# Binder designs for an RNase H type-1 domain-containing protein

The target is an RNase H type-1 domain-containing protein from the Stenosarchaea group.

Target sequence: MTAPAVVKFDGGARPNPGPAAIGYIVEADDWTEEGSDHIGESTNNRAEYHALIQGLELASEKGCTDVEARGDSEVIVKQVRGEYGVNQSELRPLRNRVQELADEFENFEIRHVSRDENKEADELVGMVFSN

Starting minibinder sequence: SRRERAERELQRAIRDLERRGRDYIERAARRPAREGERALRRYLRYLEREFDAMLRFAKRNGLSRRMKLIVLLAQDDLNFPAYQQIDRFRRR

Predicted structure:
Amino acid sequence: MTAPAVVKFDGGARPNPGPAAIGYIVEADDWTEEGSDHIGESTNNRAEYHALIQGLELASEKGCTDVEARGDSEVIVKQVRGEYGVNQSELRPLRNRVQELADEFENFEIRHVSRDENKEADELVGMVFSN
Amino acid sequence: SRRERAERELQRAIRDLERRGRDYIERAARRPAREGERALRRYLRYLEREFDAMLRFAKRNGLSRRMKLIVLLAQDDLNFPAYQQIDRFRRR
Repeated sequence: MTAPAVVKFDGGARPNPGPAAIGYIVEADDWTEEGSDHIGESTNNRAEYHALIQGLELASEKGCTDVEARGDSEVIVKQVRGEYGVNQSELRPLRNRVQELADEFENFEIRHVSRDENKEADELVGMVFSN
Repeated sequence: SRRERAERELQRAIRDLERRGRDYIERAARRPAREGERALRRYLRYLEREFDAMLRFAKRNGLSRRMKLIVLLAQDDLNFPAYQQIDRFRRR
């Protein structure tokens, strides 16, 4: 049994709403891959969801079966865990897409982490905005 | 290449939906609230089917994760203003 792959993700708009960017990292026992992108005009919460989706897509593409996602937005993490309702209806399709991807893994977990613990994903977002 | 043609076909379909969707949302916004909301919810179900088909097309043709992101962003960009308009109908 190998340890789960870790998916770190971050997204944001500067200003909010406004131009947005995402960053994500997939870490496995013997490899690490990352990605980042501009996503056009968006909001902080939509960007967070897009970052998570892309991180999970990358993990799936690499053949990961056990995944632990980590993000620094408590709201997003709790919405994905089913602990919070998604009152902003526009986020529901994005949350649903996350659930579809999560269902494809043998095991999936998502955890809230501090901003210091998510610094690598945050830096990817910052680099997108600096270019 | 076959992959490049598939990508262009998908992007054209997306642009067509984006154009039609903006027009549809504008027209729905001018209707009485109950009728407008019903129209927008039907439209959102239609979009879901169309974008699901686009994602399946991308998978069948081996299109990149970048192309899948483009499809998702397009869907989100059409969903967002439709949900905002539904929200406006409900706040009155």

All structures and substitution effects here are computed predictions, not measurements.

## Design 1

What does Leu73→Met/Asp76→Gln/Asp77→Thr do to the starting binder, the first baseline?

Predicted affinity falls sharply. In the baseline's third helix, both aspartates form salt bridges with target Arg46, and Leu73 rests against target Ile39 and His50. Neutral glutamine and threonine cannot supply that charge, which may be why no reliable pose emerges.

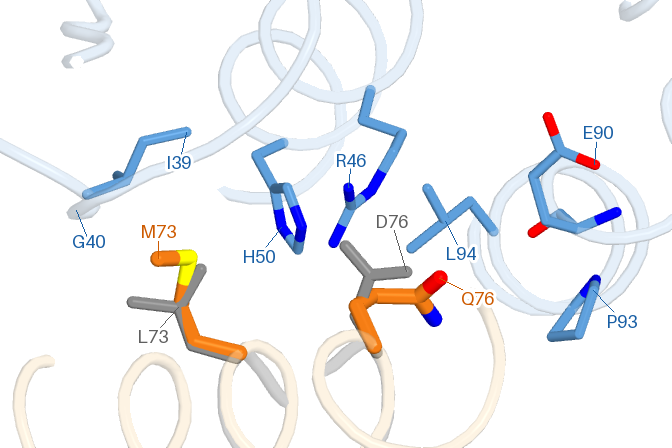
Asp76→Gln/Leu73→Met overlaid on the baseline pose near target Ile39, Arg46 and His50, with old side chains gray, new ones orange and target residues blue. Throughout, dashed lines are the polar contacts of just the one model drawn; some don't hold up in repeat predictions, and the text doesn't count them.

## Design 2

How does Leu72→Ala/Asp76→Ser/Asp77→Glu/Phe80→Leu fare?

It is predicted to be strongly deleterious, and its placement is uncertain. Leu72 only grazes the target, and Glu77 remains acidic. Likelier costs are losing Asp76, which also hydrogen-bonds to target His50, and the Phe80 ring, which lies against target Arg46 and Glu90.

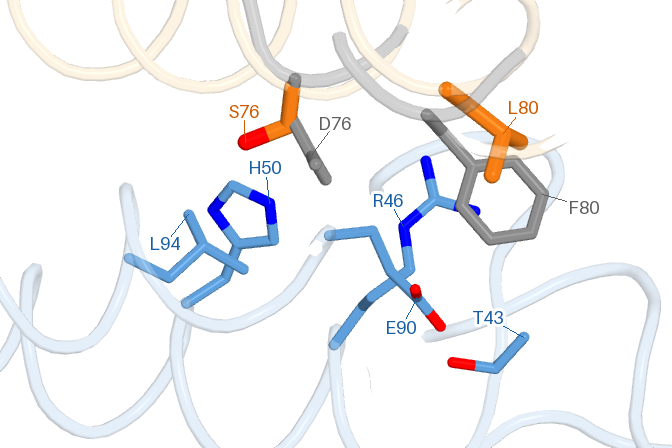
Asp76→Ser/Phe80→Leu overlaid near target Arg46, His50 and Glu90.

## Design 3

What follows from Arg65→Ile/Leu73→Thr/Asp76→Arg/Tyr83→Arg?

Predicted affinity drops steeply, with no dependable pose. Isoleucine cannot reproduce Arg65's salt bridge to target Glu61 or its hydrogen bond to target Tyr24. Arg76 would also face target Arg46 with a like charge, so several explanations are plausible.

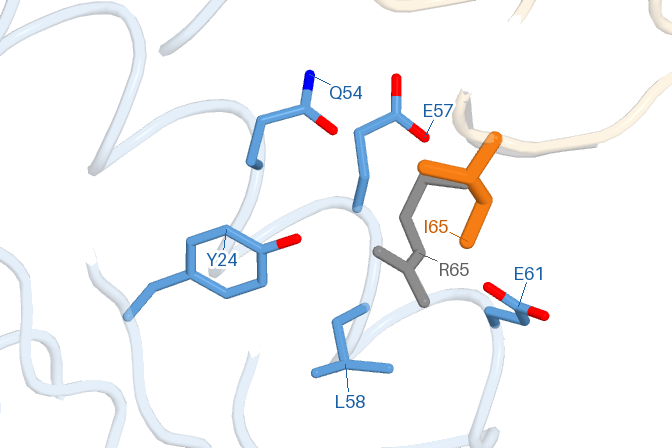
Arg65→Ile overlaid near target Tyr24, Glu57, Leu58 and Glu61.

## Design 4

What is the effect of Arg65→Lys/Lys68→Leu/Tyr83→Arg?

The set is predicted to be highly deleterious and leaves the pose unresolved. Lysine keeps Arg65's charge but has less reach, while Leu68 removes a positive charge near target Glu57. Arg83 gives up a ring that sits against target Ser89, Glu90 and Pro93. Any of these could contribute.

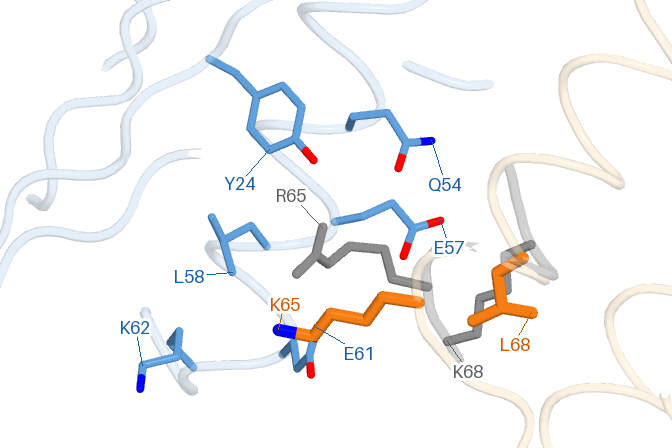
Arg65→Lys/Lys68→Leu overlaid near target Tyr24, Glu57 and Glu61.

## Design 5

How does the baseline respond to Leu69→Ile/Leu72→Val/Asp76→Glu?

Predicted affinity falls a long way, and no clear pose remains. Each substitution preserves chemical class but alters shape. Leu69's fit against target Asp37 and Gln54, or Asp76's fit beside target Arg46 and His50, may depend on exact geometry. Isoleucine and valine also suit helices less well than leucine.

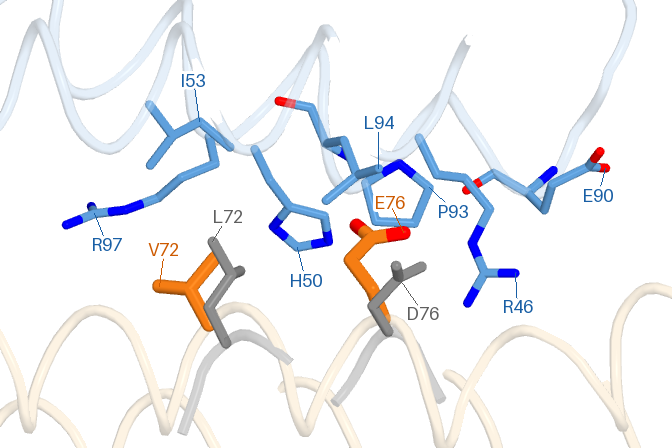
Asp76→Glu/Leu72→Val overlaid near target Arg46, His50 and Ile53.

## Design 6

What happens with Arg65→Tyr/Asp76→Ala/Tyr83→Gly?

A large fall in affinity is predicted. The substitutions remove the charges paired with target Glu61 and Arg46, along with the ring beside target Pro93. Losing contacts along the whole helix probably explains the lack of a reliable pose.

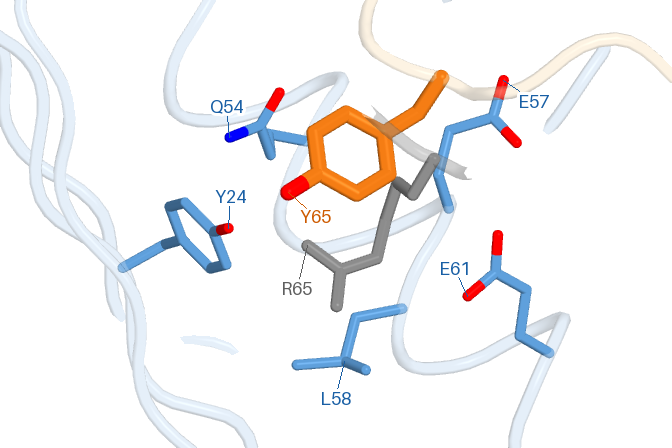
Arg65→Tyr near target Tyr24, Glu57, Leu58 and Glu61.

## Design 7

Where does Leu73→Glu/Phe80→Leu/Tyr83→Phe lead?

Predicted affinity falls markedly. The binder docks differently: Glu73 hydrogen-bonds to target Thr43 and the Asn45 backbone, Leu80 meets target Glu74, Val75, Lys78 and Tyr84, and Phe83 has no lasting contact. A charge at position 73 may be unwelcome against target Ile39.

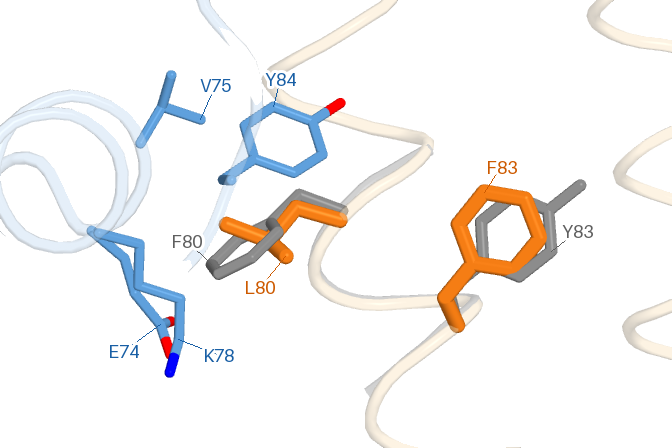
Phe80→Leu/Tyr83→Phe near target Glu74, Val75, Lys78 and Tyr84, with the old binder overlaid.

## Design 8

What comes of Leu72→Tyr/Asp76→Asn/Phe80→Glu?

The combination is predicted to be very deleterious, with no trustworthy pose. Asn76 lacks the charge that pairs with target Arg46, and Glu80 would replace a ring with an acid beside target Glu90. These changes could mask whatever Tyr72 does.

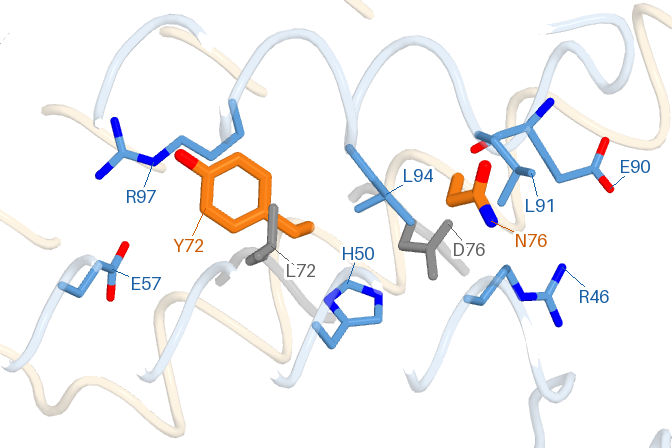
Asp76→Asn/Leu72→Tyr near target Arg46, His50, Glu57 and Arg97.

## Design 9

How does Lys68→Arg/Asn79→Gln/Phe80→Met/Tyr83→Phe compare with the baseline?

Predicted affinity falls. Arg68 gains salt bridges to target Glu57 and Glu61, Gln79 still just brushes target Pro93, and Met80 and Phe83 keep their predecessors' partners. However, the unchanged Asp76 loses its packing against target His50 and Leu94, suggesting a looser central fit that the new bridges do not offset.

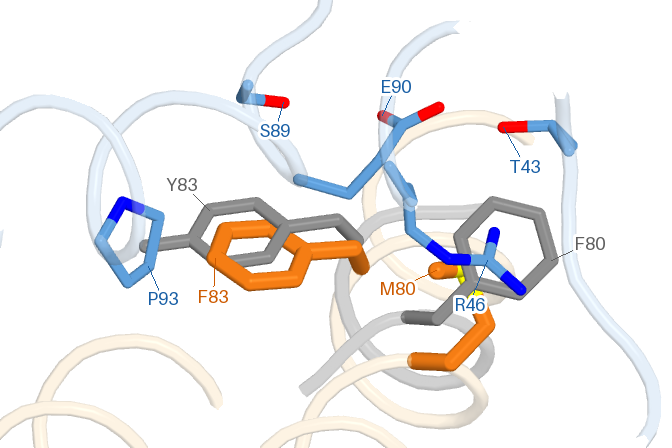
Tyr83→Phe/Phe80→Met near target Arg46, Ser89, Glu90 and Pro93.

## Design 10

What does Arg22→Tyr/Glu26→Ala/Tyr43→Leu/Arg66→Lys do?

Predicted affinity falls heavily, and the pose becomes uncertain. The first three positions, in the binder's first two helices, make no stable target contact, and Lys66 keeps the charge with which Arg66 bridges to target Asp37. The contacts do not explain this result; the binder's own fold may be disturbed.

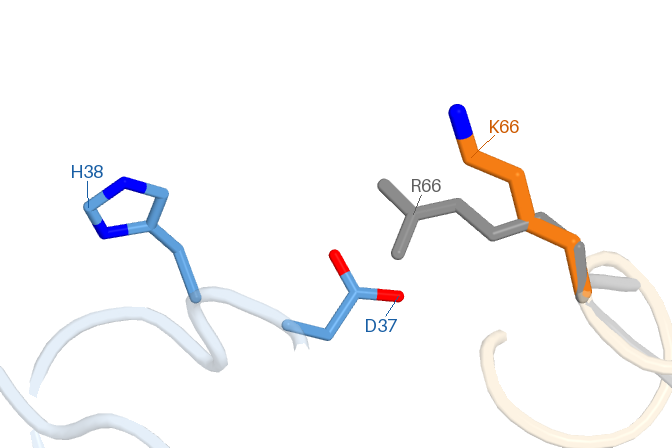
Arg66→Lys overlaid near target Asp37 and His38.

## Design 11

What happens with Ala29→Gly/Arg45→Pro/Leu72→Tyr?

Predicted affinity rises sharply, and this becomes the baseline. Leu72 only skimmed target His50 and Ile53, whereas Tyr72 lies against target Ile53, Glu57 and Arg97 and hydrogen-bonds to Glu57. A large ring with a polar tip seems to suit this mixed surface, so design 8 probably suffered from its other substitutions.

Binder Asp52 gains a salt bridge to target Arg97, although Arg66 loses its bridge to target Asp37, and binder Glu48 and Asp52 now approach the like-charged target Glu100. Gly29 and Pro45 make no lasting contact but may reshape the binder, so tyrosine cannot take sole credit.

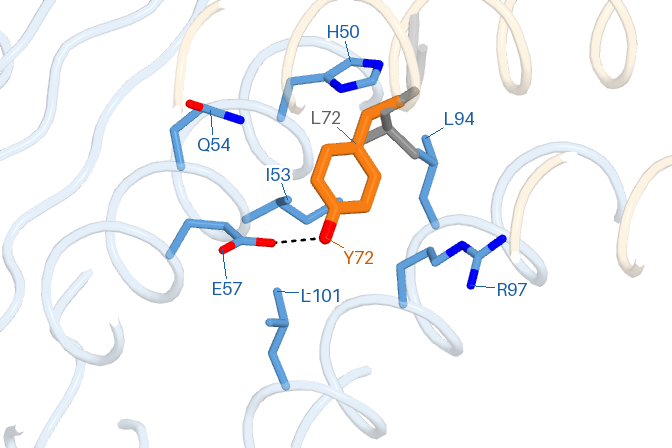
Leu72→Tyr near target Ile53, Glu57 and Arg97.

## Design 12

How does Glu48→Lys/Arg66→Lys/Gln75→Glu/Asp77→Asn fare?

It is predicted to be beneficial, and all four substitutions join the baseline. In the second helix, Lys48 turns a like-charge encounter with target Glu100 into a salt bridge, though it sits near the positive target Arg97. Lys66 restores the bridge to target Asp37, and Glu75 replaces a hydrogen bond to Arg97 with a salt bridge.

Asn77 goes the other way, trading its bridge to target Arg46 for a hydrogen bond. Better charge matching overall probably accounts for the gain.

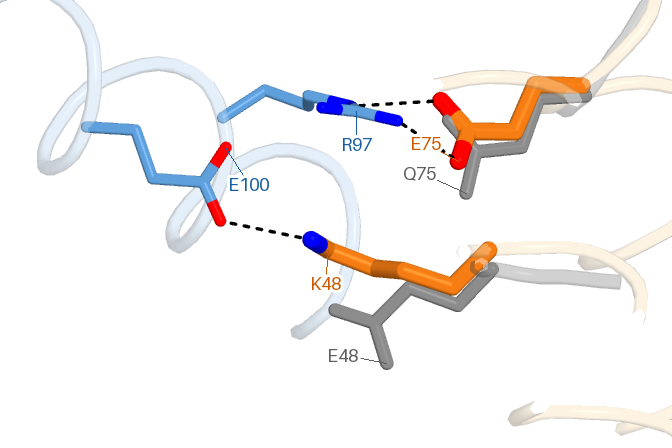
Glu48→Lys/Gln75→Glu near target Arg97 and Glu100.

## Design 13

What follows from Asp52→Phe/Arg65→Tyr/Tyr72→Thr?

Predicted affinity drops greatly, leaving no convincing pose. The charges paired with target Arg97 and Glu61 are both gone, and threonine is probably too short to span target Ile53, Glu57 and Arg97 as Tyr72 does.

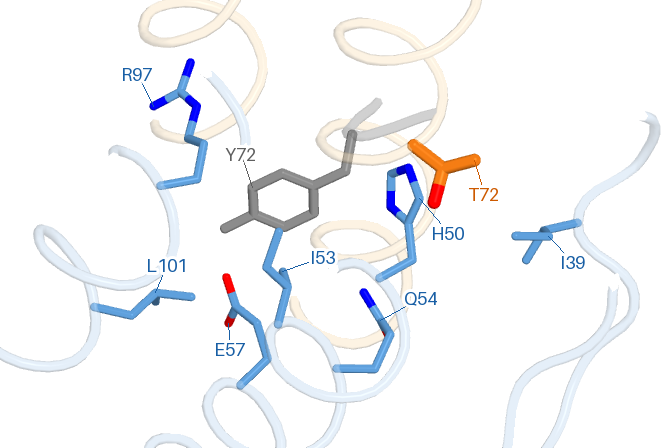
Tyr72→Thr overlaid near target Ile53, Glu57 and Arg97.

## Design 14

What is the effect of Leu69→Tyr/Glu75→Lys/Phe80→Leu?

The set is predicted to be strongly deleterious, and docking is unresolved. In the baseline, Leu69 nestles among target Ile22, Asp37, Ile39 and Gln54, where tyrosine may be too bulky. Lys75 would likely repel target Arg97, and Leu80 offers no flat ring to target Arg46.

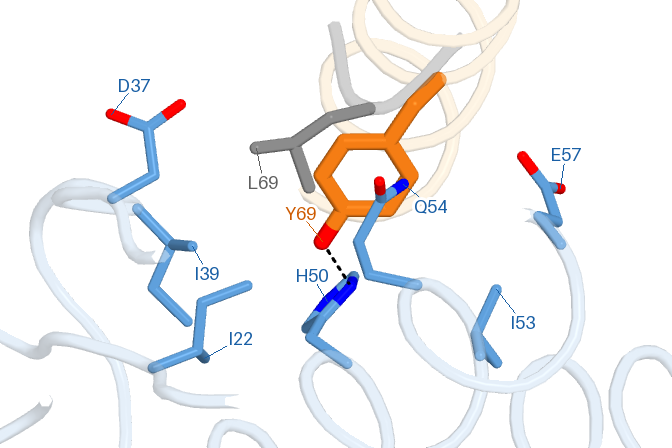
Leu69→Tyr near target Ile22, Asp37, Ile39 and Gln54.

## Design 15

How does the baseline respond to Leu55→Phe/Leu73→Phe/Phe80→Leu?

Predicted affinity falls steeply, without a reliable pose. Leu55 hardly reaches target Arg97, but Leu73 and Phe80 both sit in the interface. Phe73 may crowd target Ile39 and His50, while Leu80 may cover target Arg46 and Glu90 less well.

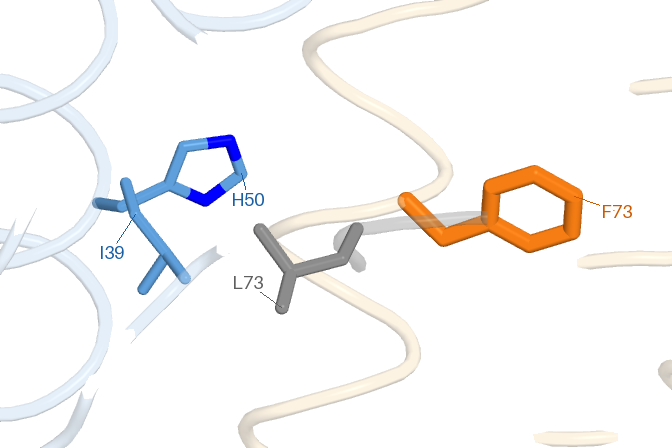
Leu73→Phe overlaid near target Ile39 and His50.

## Design 16

What comes of Arg65→Gln/Leu69→Arg/Asp76→Asn/Asn77→Tyr?

A large drop in affinity is predicted. The binder shifts, and Gln65 and Tyr77 hold no lasting contacts. Arg69 bridges to target Asp37, while Asn76 hydrogen-bonds to target Arg46 and the Ile39 and Glu41 backbone. These links apparently cannot replace Leu69's packing and the lost salt bridges of binder Lys48, Arg65, Lys66 and Asp76.

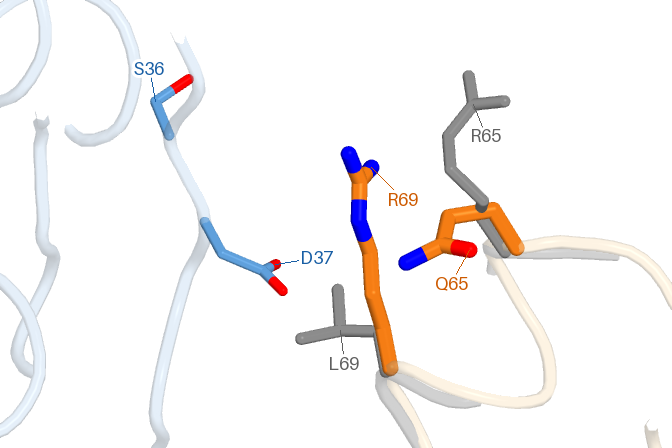
Arg65→Gln/Leu69→Arg near target Ser36 and Asp37, with the old binder overlaid.

## Design 17

Where does Lys48→Glu/Lys66→Arg/Lys68→Arg/Leu73→Val lead?

Predicted affinity falls substantially, and the binder takes another pose. Arg66 and Arg68 pair with target Glu41 and Glu90 instead of Asp37 and Glu57. Glu48 meets target Asn87, and Val73 meets target Asn16, Pro17 and Thr43. Reversing the charge facing target Glu100 and shortening Leu73 may both disfavor the baseline pose.

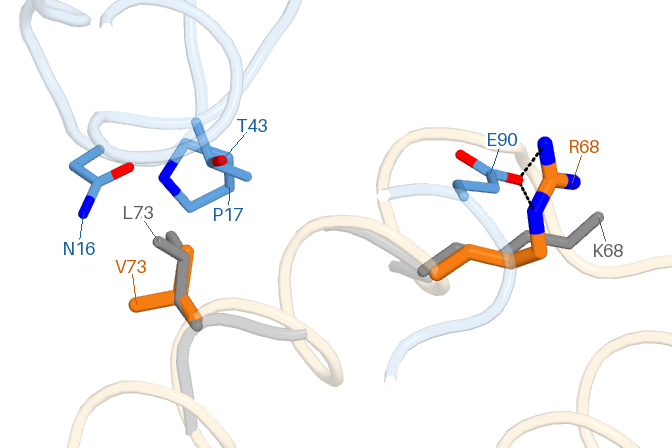
Leu73→Val/Lys68→Arg near target Asn16, Pro17, Thr43 and Glu90, with the old binder overlaid.

## What the predictions favor

Design 12 is the best overall, with a confidently modelled interface and a predicted affinity far above the start. It carries Ala29→Gly/Arg45→Pro/Glu48→Lys/Arg66→Lys/Leu72→Tyr/Gln75→Glu/Asp77→Asn.

Final sequence: SRRERAERELQRAIRDLERRGRDYIERAGRRPAREGERALRRYLPYLKREFDAMLRFAKRNGLSRKMKLIVYLAEDNLNFPAYQQIDRFRRR

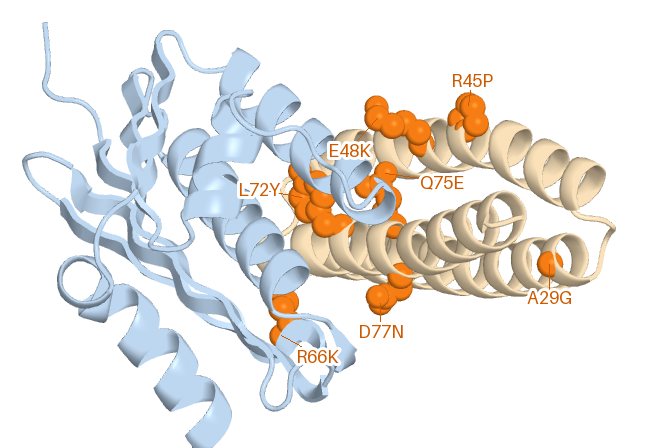
The final complex, with the target pale blue, the binder pale orange and side chains that differ from the start as orange spheres.

No substitution was tested alone, so each preference is an inference. The binder's third helix carries most of the interface. The predictions favor leucines at 69 and 73 against target Ile39 and its neighbors, Tyr72 across target Ile53, Glu57 and Arg97, and rings at 80 and 83 along the target surface of Arg46, Ser89, Glu90 and Pro93.

Around this packing, they favor matched charges. Binder Asp76 pairs with target Arg46, supported by a hydrogen bond from Asn77, and binder Asp52 and Glu75 pair with target Arg97. Binder Lys48, Arg65, Lys66 and Lys68 meet target Glu100, Glu61, Asp37 and Glu57, respectively.

Predicted affinity falls in every design that replaces Arg65, Leu69, Leu73, Asp76, Phe80 or Tyr83, even with a similar residue. The predictions therefore argue against resizing these side chains, putting charges at the leucine positions, or reversing a charge that already has a partner on the target.